# Side-chain swaps in an antibody Fv directed at a Pristionchus fatty-acid binding protein

The starting design is an antibody Fv that sits over a largely helical patch of its target, a Pristionchus protein containing a cytosolic fatty-acid binding domain. All structures and binding effects described here are inferred by computation, not measured.

Target sequence: MADQFVGKWNNTTSENFDAYLKEVGVGMVTRTVASKLKPTLTFEINGEEWTMTSISTFKTHVTKFKLGEELEMTTIDGRHVTSKFELEGAKLVQTEKGKSGGKDSRIERSVSGSTLTIISECNGVKSTRVYEKA

Starting design: VH: EVQLVQSGAEVKKPGSSVKVSCKASGGTFRYYQVSWVRQAPGQGLEWMGGIFLLLGDTNYAQKFQGRVTITADESTSTAYMELSSLRSEDTAVYYCARQSVLYDPNDDNYMSWGQGTLVTVSS VL: NFMLTQPHSVSESPGKTVTISCTRSSGIISIFDVYWYQQRPGSAPTTVIYRDNNRPSGVPDRFSGSIDSSSNSASLTISGLKTEDEADYYCQSGDINSIRIVFGGGTKLTVL

Co-folded model of the target and the binder:
Amino acid sequence: MADQFVGKWNNTTSENFDAYLKEVGVGMVTRTVASKLKPTLTFEINGEEWTMTSISTFKTHVTKFKLGEELEMTTIDGRHVTSKFELEGAKLVQTEKGKSGGKDSRIERSVSGSTLTIISECNGVKSTRVYEKA
Amino acid sequence: EVQLVQSGAEVKKPGSSVKVSCKASGGTFRYYQVSWVRQAPGQGLEWMGGIFLLLGDTNYAQKFQGRVTITADESTSTAYMELSSLRSEDTAVYYCARQSVLYDPNDDNYMSWGQGTLVTVSS
Amino acid sequence: NFMLTQPHSVSESPGKTVTISCTRSSGIISIFDVYWYQQRPGSAPTTVIYRDNNRPSGVPDRFSGSIDSSSNSASLTISGLKTEDEADYYCQSGDINSIRIVFGGGTKLTVL
Repeated sequence: MADQFVGKWNNTTSENFDAYLKEVGVGMVTRTVASKLKPTLTFEINGEEWTMTSISTFKTHVTKFKLGEELEMTTIDGRHVTSKFELEGAKLVQTEKGKSGGKDSRIERSVSGSTLTIISECNGVKSTRVYEKA
Repeated sequence: EVQLVQSGAEVKKPGSSVKVSCKASGGTFRYYQVSWVRQAPGQGLEWMGGIFLLLGDTNYAQKFQGRVTITADESTSTAYMELSSLRSEDTAVYYCARQSVLYDPNDDNYMSWGQGTLVTVSS
Repeated sequence: NFMLTQPHSVSESPGKTVTISCTRSSGIISIFDVYWYQQRPGSAPTTVIYRDNNRPSGVPDRFSGSIDSSSNSASLTISGLKTEDEADYYCQSGDINSIRIVFGGGTKLTVL
């Protein structure tokens, strides 16, 4: 149910995110910043358009997408990818195709009560980040 | 492409201080991790310390703790290294170098170096 | 704290291949990025390898980098050696917990 994502979410925990970021090709300076951030994530849905906003001391990063449509984008960490967002049951699944020799990645977002869990995977390397409803 | 331009060579007397500047262009300075690295004649590269405005972090090698001060001015995109109580063994080329947290397809997150500043401490 | 250990010097003939090692004393080297710098006399260092095995634009493909997790080391390999490759080579790595960086002691490459 798409409505479960709508609102504001505060990051609480992050597991193995550095290893995931290294696997997708993100440099150590950026990974050091990422390991110290506690971002706020906001979802809005207006008709078919989703707006996902990540706010942190690093930057504000806005992703606008429609389910099932490919989107060329720059990730918050700076990679150029083609993303596609789909609902697989109650999970919001993002698939990233890397450009210019970049790696492919899968990001699954699921809500259970007031908890948002984000599982990111590249070449078998998994990261789990947890957010709580603000 | 990011360019780092350092202040010119200096000749100093023992016991004095030197302040070397490093002006960055072609990027967003608060996203730079800037390091100061020196090289005495015939010697290897020696990290002195660094500053990273985004993280609010300044750190010094133990060898230089108490003698080195690294600062930055975001409005001018300039980092500074000041070394006090100079001795003849501080004669070296002083480099600034930076890595950026922002991905740039033309930069690939590798370290960019300034041209170096020769500091000569003569007795 | 950790150290990066390089051989003091290596030499090889033009056209041959040389490998320069860089061993990390603590922490798993593959977690951290390894950079390689070339420095000719009188010049600032320049990057020849970044993030373990990537070449900046303009660096010939005869330069390559690799990681050996079993020995906790990185290697810079230069094939088809040319006399212009004669220089000092430094590895560099860091730690995810701080902005500290560490250089290896440097390797003087002589092309005979």

Binder residues are marked HC (heavy chain) or LC (light chain) and numbered sequentially along each chain. Target residues carry no prefix.

The heavy chain covers a hydrophobic surface formed by V29, V33 and F58, with HC V101 of CDR-H3 touching each of them. The light chain makes more polar contacts around M28: LC D33 forms salt bridges with K22 and R31, and LC D52 also pairs with K22.

Step 1. The first swaps are HC Y31L, LC G94L and LC I96A. HC Y31 rests on F58 and hydrogen-bonds to its backbone, LC G94 grazes M28, and LC I96 lies against D18 while its backbone bonds to T32. Predicted binding with these swaps worsens greatly, and the starting design is kept. The variant cannot be placed reliably on the target, so its contacts are unknown. Lost packing or crowding near M28 could be responsible.

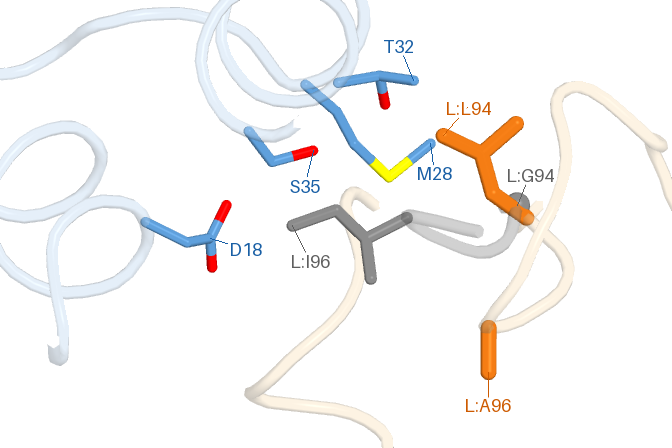
LC I96A and LC G94L are laid onto the earlier pose beside D18, M28, T32 and S35, with old side chains gray, new ones orange and target residues blue. Here and below, any dashes link polar atoms that lie close in one sampled model; some don't hold up in repeat predictions, and the text doesn't count them.

Step 2. HC Y31F removes the hydroxyl from the tyrosine that contacts F58 and bonds to its backbone. The predicted binding outlook is likely neutral, and the swap is not adopted. Phenylalanine loses the hydrogen bond but still lies against F58, which suggests that the ring supplies most of this position's contribution.

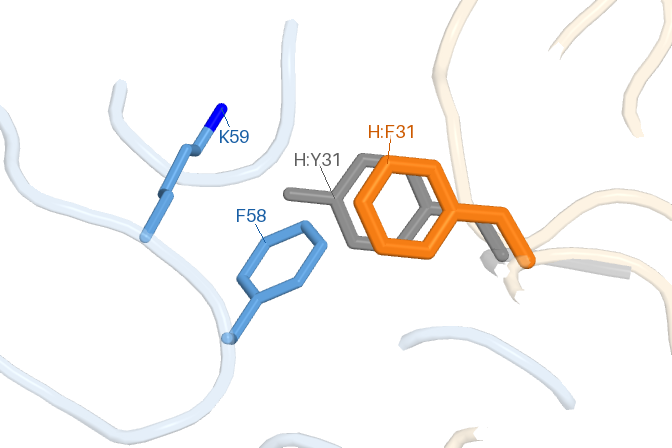
HC Y31F is shown with F58 and K59.

Step 3. HC Y31E, HC P105N and LC D33W are made together. HC Y31 contacts F58, HC P105 brushes H80, and LC D33, besides its salt bridges, touches M28 and bonds to its backbone. Computed affinity decreases sharply relative to the best design so far, which stands. No dependable pose emerges. Tryptophan cannot replace a carboxylate's pairing with K22 and R31, and glutamate is a poor partner for F58, but their effects cannot be separated.

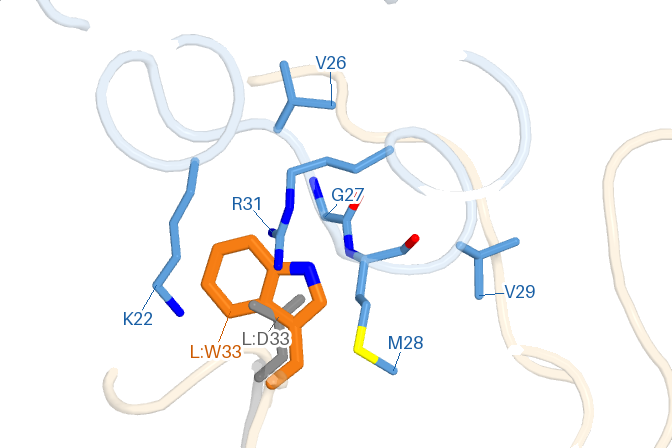
LC D33W is laid onto the earlier pose near K22, M28 and R31.

Step 4. The swaps are HC S100G, LC D33Y and LC R51L. HC S100 lightly contacts V29 and T30, LC D33 pairs with K22 and R31, and LC R51 lies along G25 and G27, bonding to the G25 backbone. For this variant, predicted affinity declines steeply, and it is set aside. Its placement is again uncertain. As in step 3, losing the aspartate is a plausible cause, although the missing arginine or a more flexible CDR-H3 may contribute.

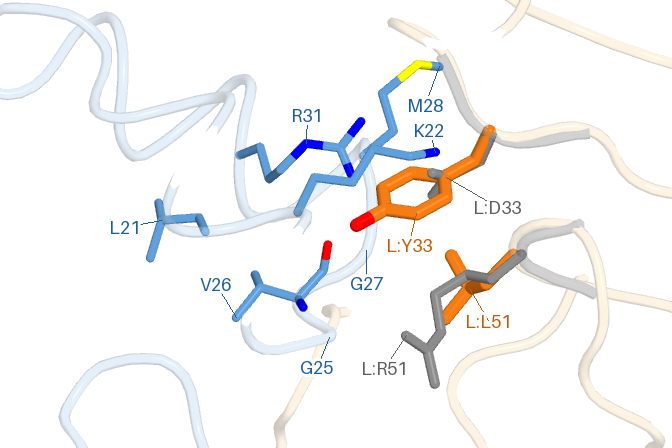
LC D33Y and LC R51L are laid onto the earlier pose near K22, G25, G27, M28 and R31.

Step 5. HC V101A shortens the residue that presses against V29, T30, V33 and F58 and bonds through its backbone to T30. The prediction makes it a winner for binding by a wide margin, and it becomes the best design so far. Alanine keeps the backbone bond while giving up the packing. The branched valine probably crowds this site, and a lone methyl group may let the loop settle with less strain.

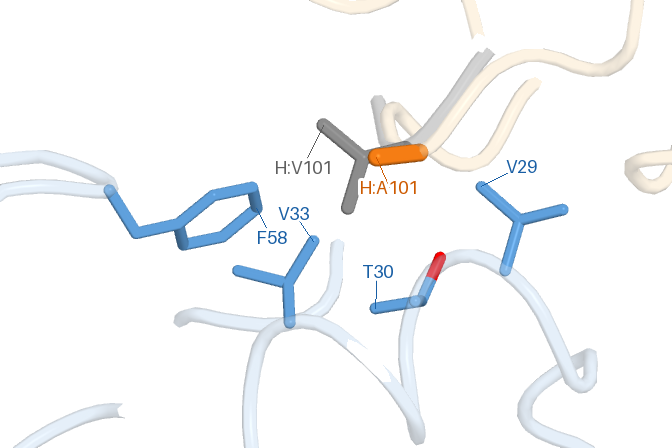
HC V101A is shown with V29, T30, V33 and F58.

Step 6. HC S100F, HC Y103G and HC N109S all alter CDR-H3. HC S100 skims V29 and T30, HC Y103 rests on G78, and HC N109 has no persistent target contact. Given these swaps, binding is expected to diminish, and none is retained. HC F100 gains no real packing, HC G103 only grazes D77, and HC Y31 loses its bond to F58. Removing the ring from G78 may explain part of the decline, though that swap is not tested alone.

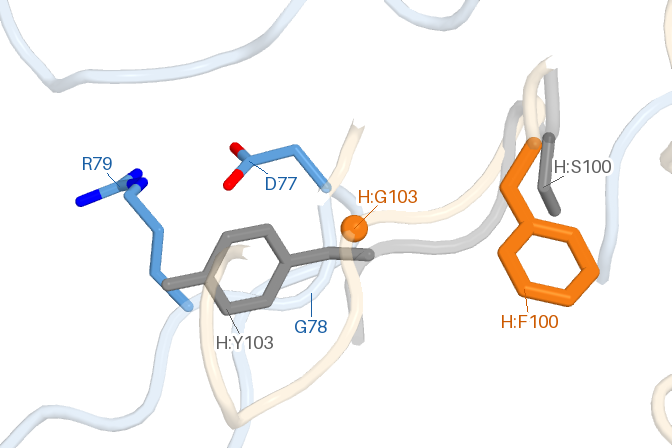
HC Y103G and HC S100F are shown with D77, G78 and R79.

Step 7. HC Q33L, HC Q99E and LC F32V come next. Both glutamines contact V29, while LC F32 lies on M28 and bonds through its backbone to K22. Modelled binding with these swaps improves, and all three join HC A101 in the best design so far. The new residues keep those contacts, although LC S30 loses its backbone bond to K22 and LC I96 its packing against M28. Leucine may suit the nonpolar V29 better than glutamine, but the contacts neither explain the gain nor assign it to one swap.

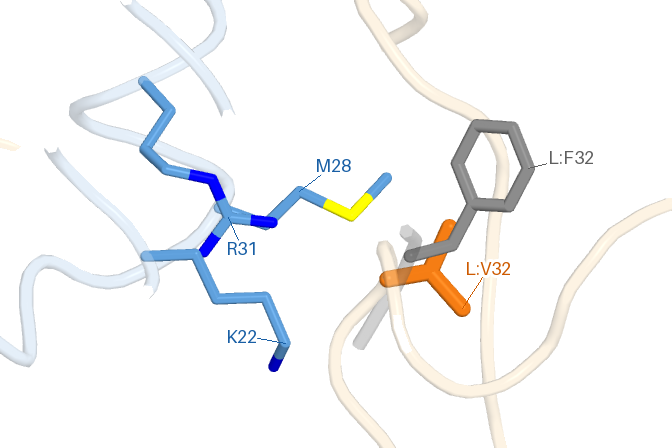
LC F32V is shown with K22, M28 and R31.

Step 8. HC Y31H exchanges the tyrosine that rests on F58 and bonds to its backbone. The predicted binding outlook is likely negative, so tyrosine stays. Histidine contacts F58 without the hydrogen bond, and HC L102 also comes against F58. Since phenylalanine loses the same bond without evident cost in the starting design, histidine's smaller, more polar ring is the likelier cause.

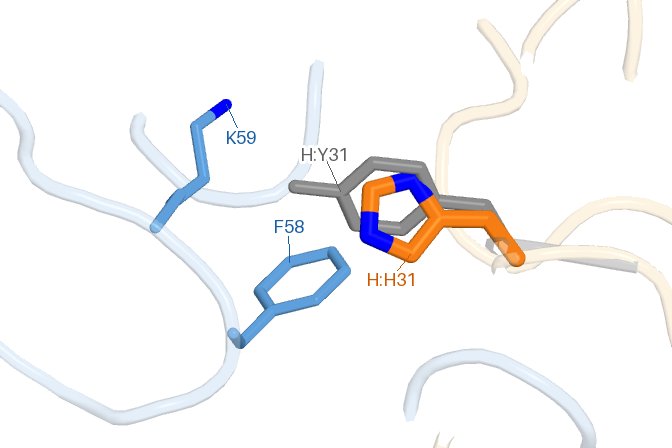
HC Y31H is shown with F58 and K59.

Step 9. HC Y103N, LC V32Y and LC D95I are combined. HC Y103 sits on G78, LC V32 contacts M28 and bonds through its backbone to K22, and LC D95 brushes M28. Computed affinity decreases relative to the best design so far, and the swaps are dropped. Both light-chain positions keep their contacts, but HC N103 only skims G25 and D77 to R79. HC A101 loses its packing against V29, while HC L102 gains contact with F58. Together with step 6, this suggests, without proving, that HC Y103 helps seat the loop.

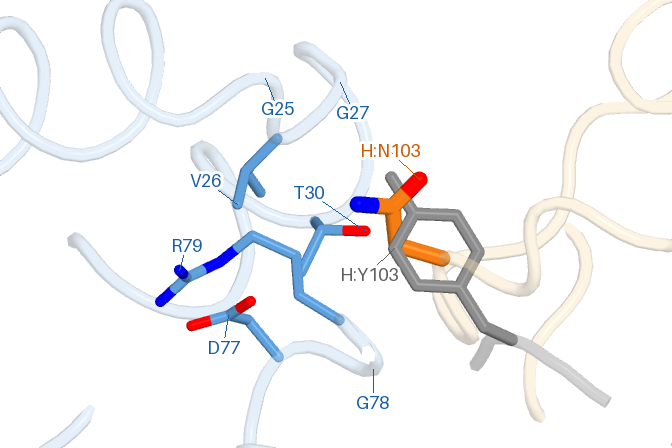
HC Y103N is shown with neighbouring target residues, including G25, D77, G78 and R79.

Step 10. LC N97Y replaces an asparagine that touches and hydrogen-bonds to S35. For this variant, predicted affinity holds steady, and asparagine is kept. Tyrosine gives up S35 and only just reaches K36, so the S35 interaction appears to contribute little.

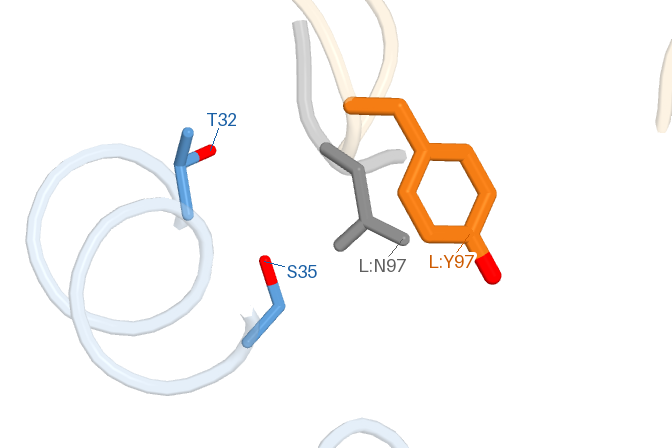
LC N97Y is shown with T32 and S35.

Step 11. LC D95W puts a large aromatic group in place of an aspartate that grazes M28. The prediction rates it neutral for binding, and it is not carried forward. Tryptophan makes the same marginal contact, suggesting that this side chain lies too far outside the interface for its size or charge to matter much.

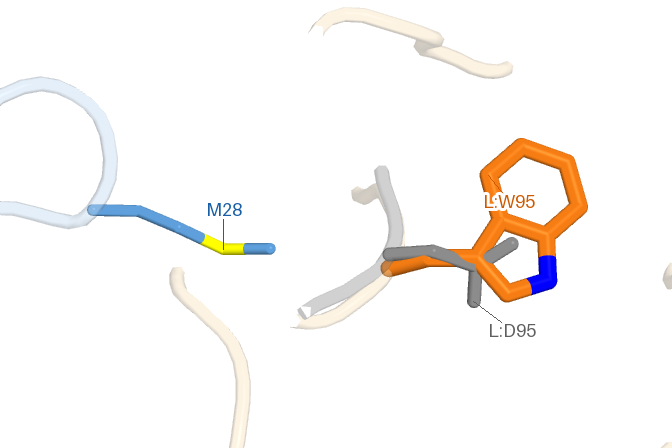
LC D95W is shown with M28.

Step 12. HC A101V restores the original residue where alanine now contacts V29 and bonds through its backbone to T30. Given this swap, binding is expected to be greatly diminished, and alanine remains. Valine keeps the bond and presses on V29, T30 and F58, while LC I96 regains its backbone bond to T32. The result mirrors step 5 in a new background and supports the inference that these extra contacts reflect crowding.

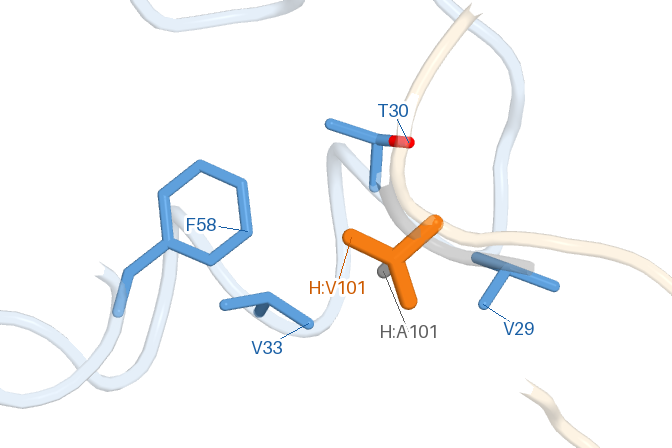
HC A101V is shown with V29, T30, V33 and F58.

Step 13. LC G94N adds a side chain where glycine lightly touches M28. Modelled binding with this swap holds, and the best design so far is unchanged. Asparagine settles against M28 while LC V32 loses its packing there, so one contact seems simply to replace another.

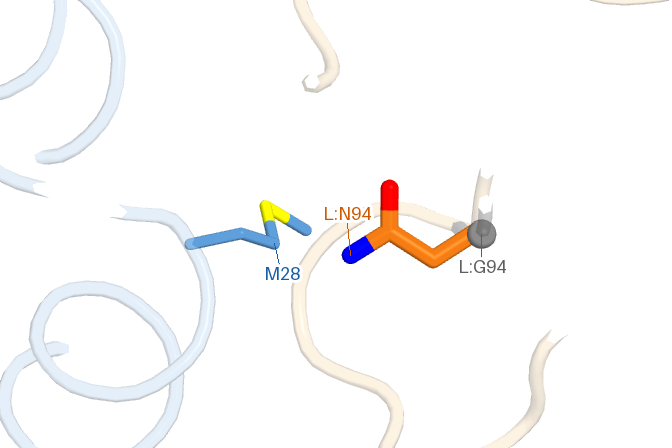
LC G94N is shown with M28.

Step 14. The swaps are HC T28N, HC A101P and LC R100D. Of the old residues, only HC A101 steadily engages the target, at V29 and T30. The predicted binding outlook is strongly negative, and the variant is discarded. Proline retains the T30 bond and contacts V29, T30, V33 and F58, while the other new residues stay clear of the target. HC D57 gains a salt bridge with K36, and HC L102 meets F58. Proline plausibly recreates valine's crowding or constrains the loop, though indirect effects of the other swaps cannot be excluded.

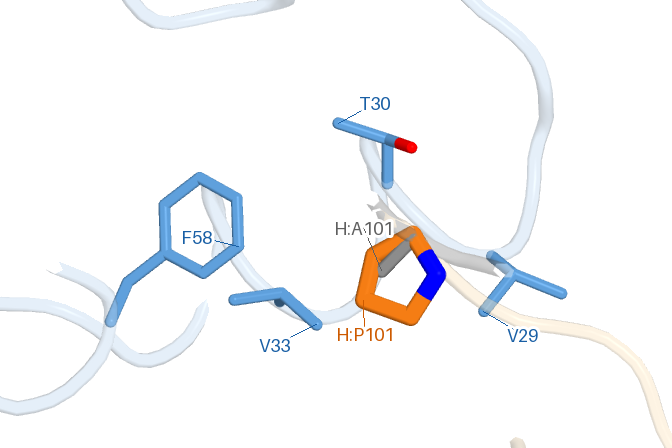
HC A101P is shown with V29, T30, V33 and F58.

The best design overall comes from step 7 and carries HC Q33L, HC Q99E, HC V101A and LC F32V. It is predicted to bind far better than the starting design, and its interface is modelled with confidence.

Final design: VH: EVQLVQSGAEVKKPGSSVKVSCKASGGTFRYYLVSWVRQAPGQGLEWMGGIFLLLGDTNYAQKFQGRVTITADESTSTAYMELSSLRSEDTAVYYCARESALYDPNDDNYMSWGQGTLVTVSS VL: NFMLTQPHSVSESPGKTVTISCTRSSGIISIVDVYWYQQRPGSAPTTVIYRDNNRPSGVPDRFSGSIDSSSNSASLTISGLKTEDEADYYCQSGDINSIRIVFGGGTKLTVL

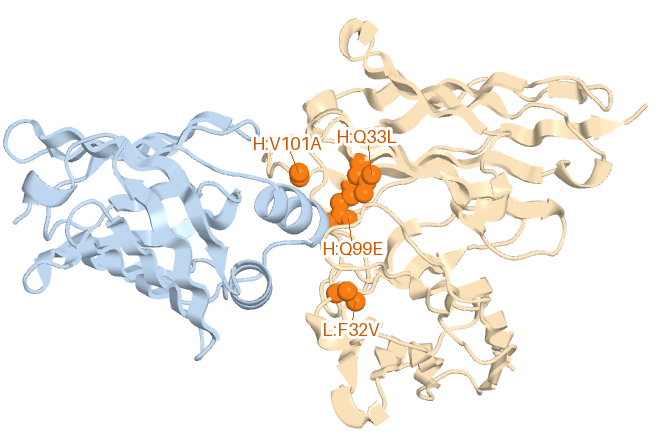
The final complex is shown with the target pale blue, the binder pale orange and side chains that differ from the start as orange spheres.

Against this target, the predictions most clearly favor a small residue at HC 101, with its backbone bonded to T30. Alanine fares far better than valine despite touching less, and the proline-containing variant also fares poorly. Around it, HC L33, HC F52, HC L54 and HC L55 provide nonpolar cover for V29 and V33, with HC E99 also against V29. At HC 31, facing F58, tyrosine or phenylalanine appears preferable to histidine.

On the weaker evidence of combined swaps, the predictions favor keeping HC Y103 against G78 and preserving the light chain's polar network: LC D33 with K22 and R31, supported by LC D52, and LC R51 at the G25 backbone. Valine suffices at LC 32 beside M28, while larger side chains at LC 94, LC 95 and LC 97 bring no predicted gain. The changes to avoid are added bulk at HC 101 and, less certainly, loss of the ring at HC 103 or an aromatic residue in place of the acid at LC 33.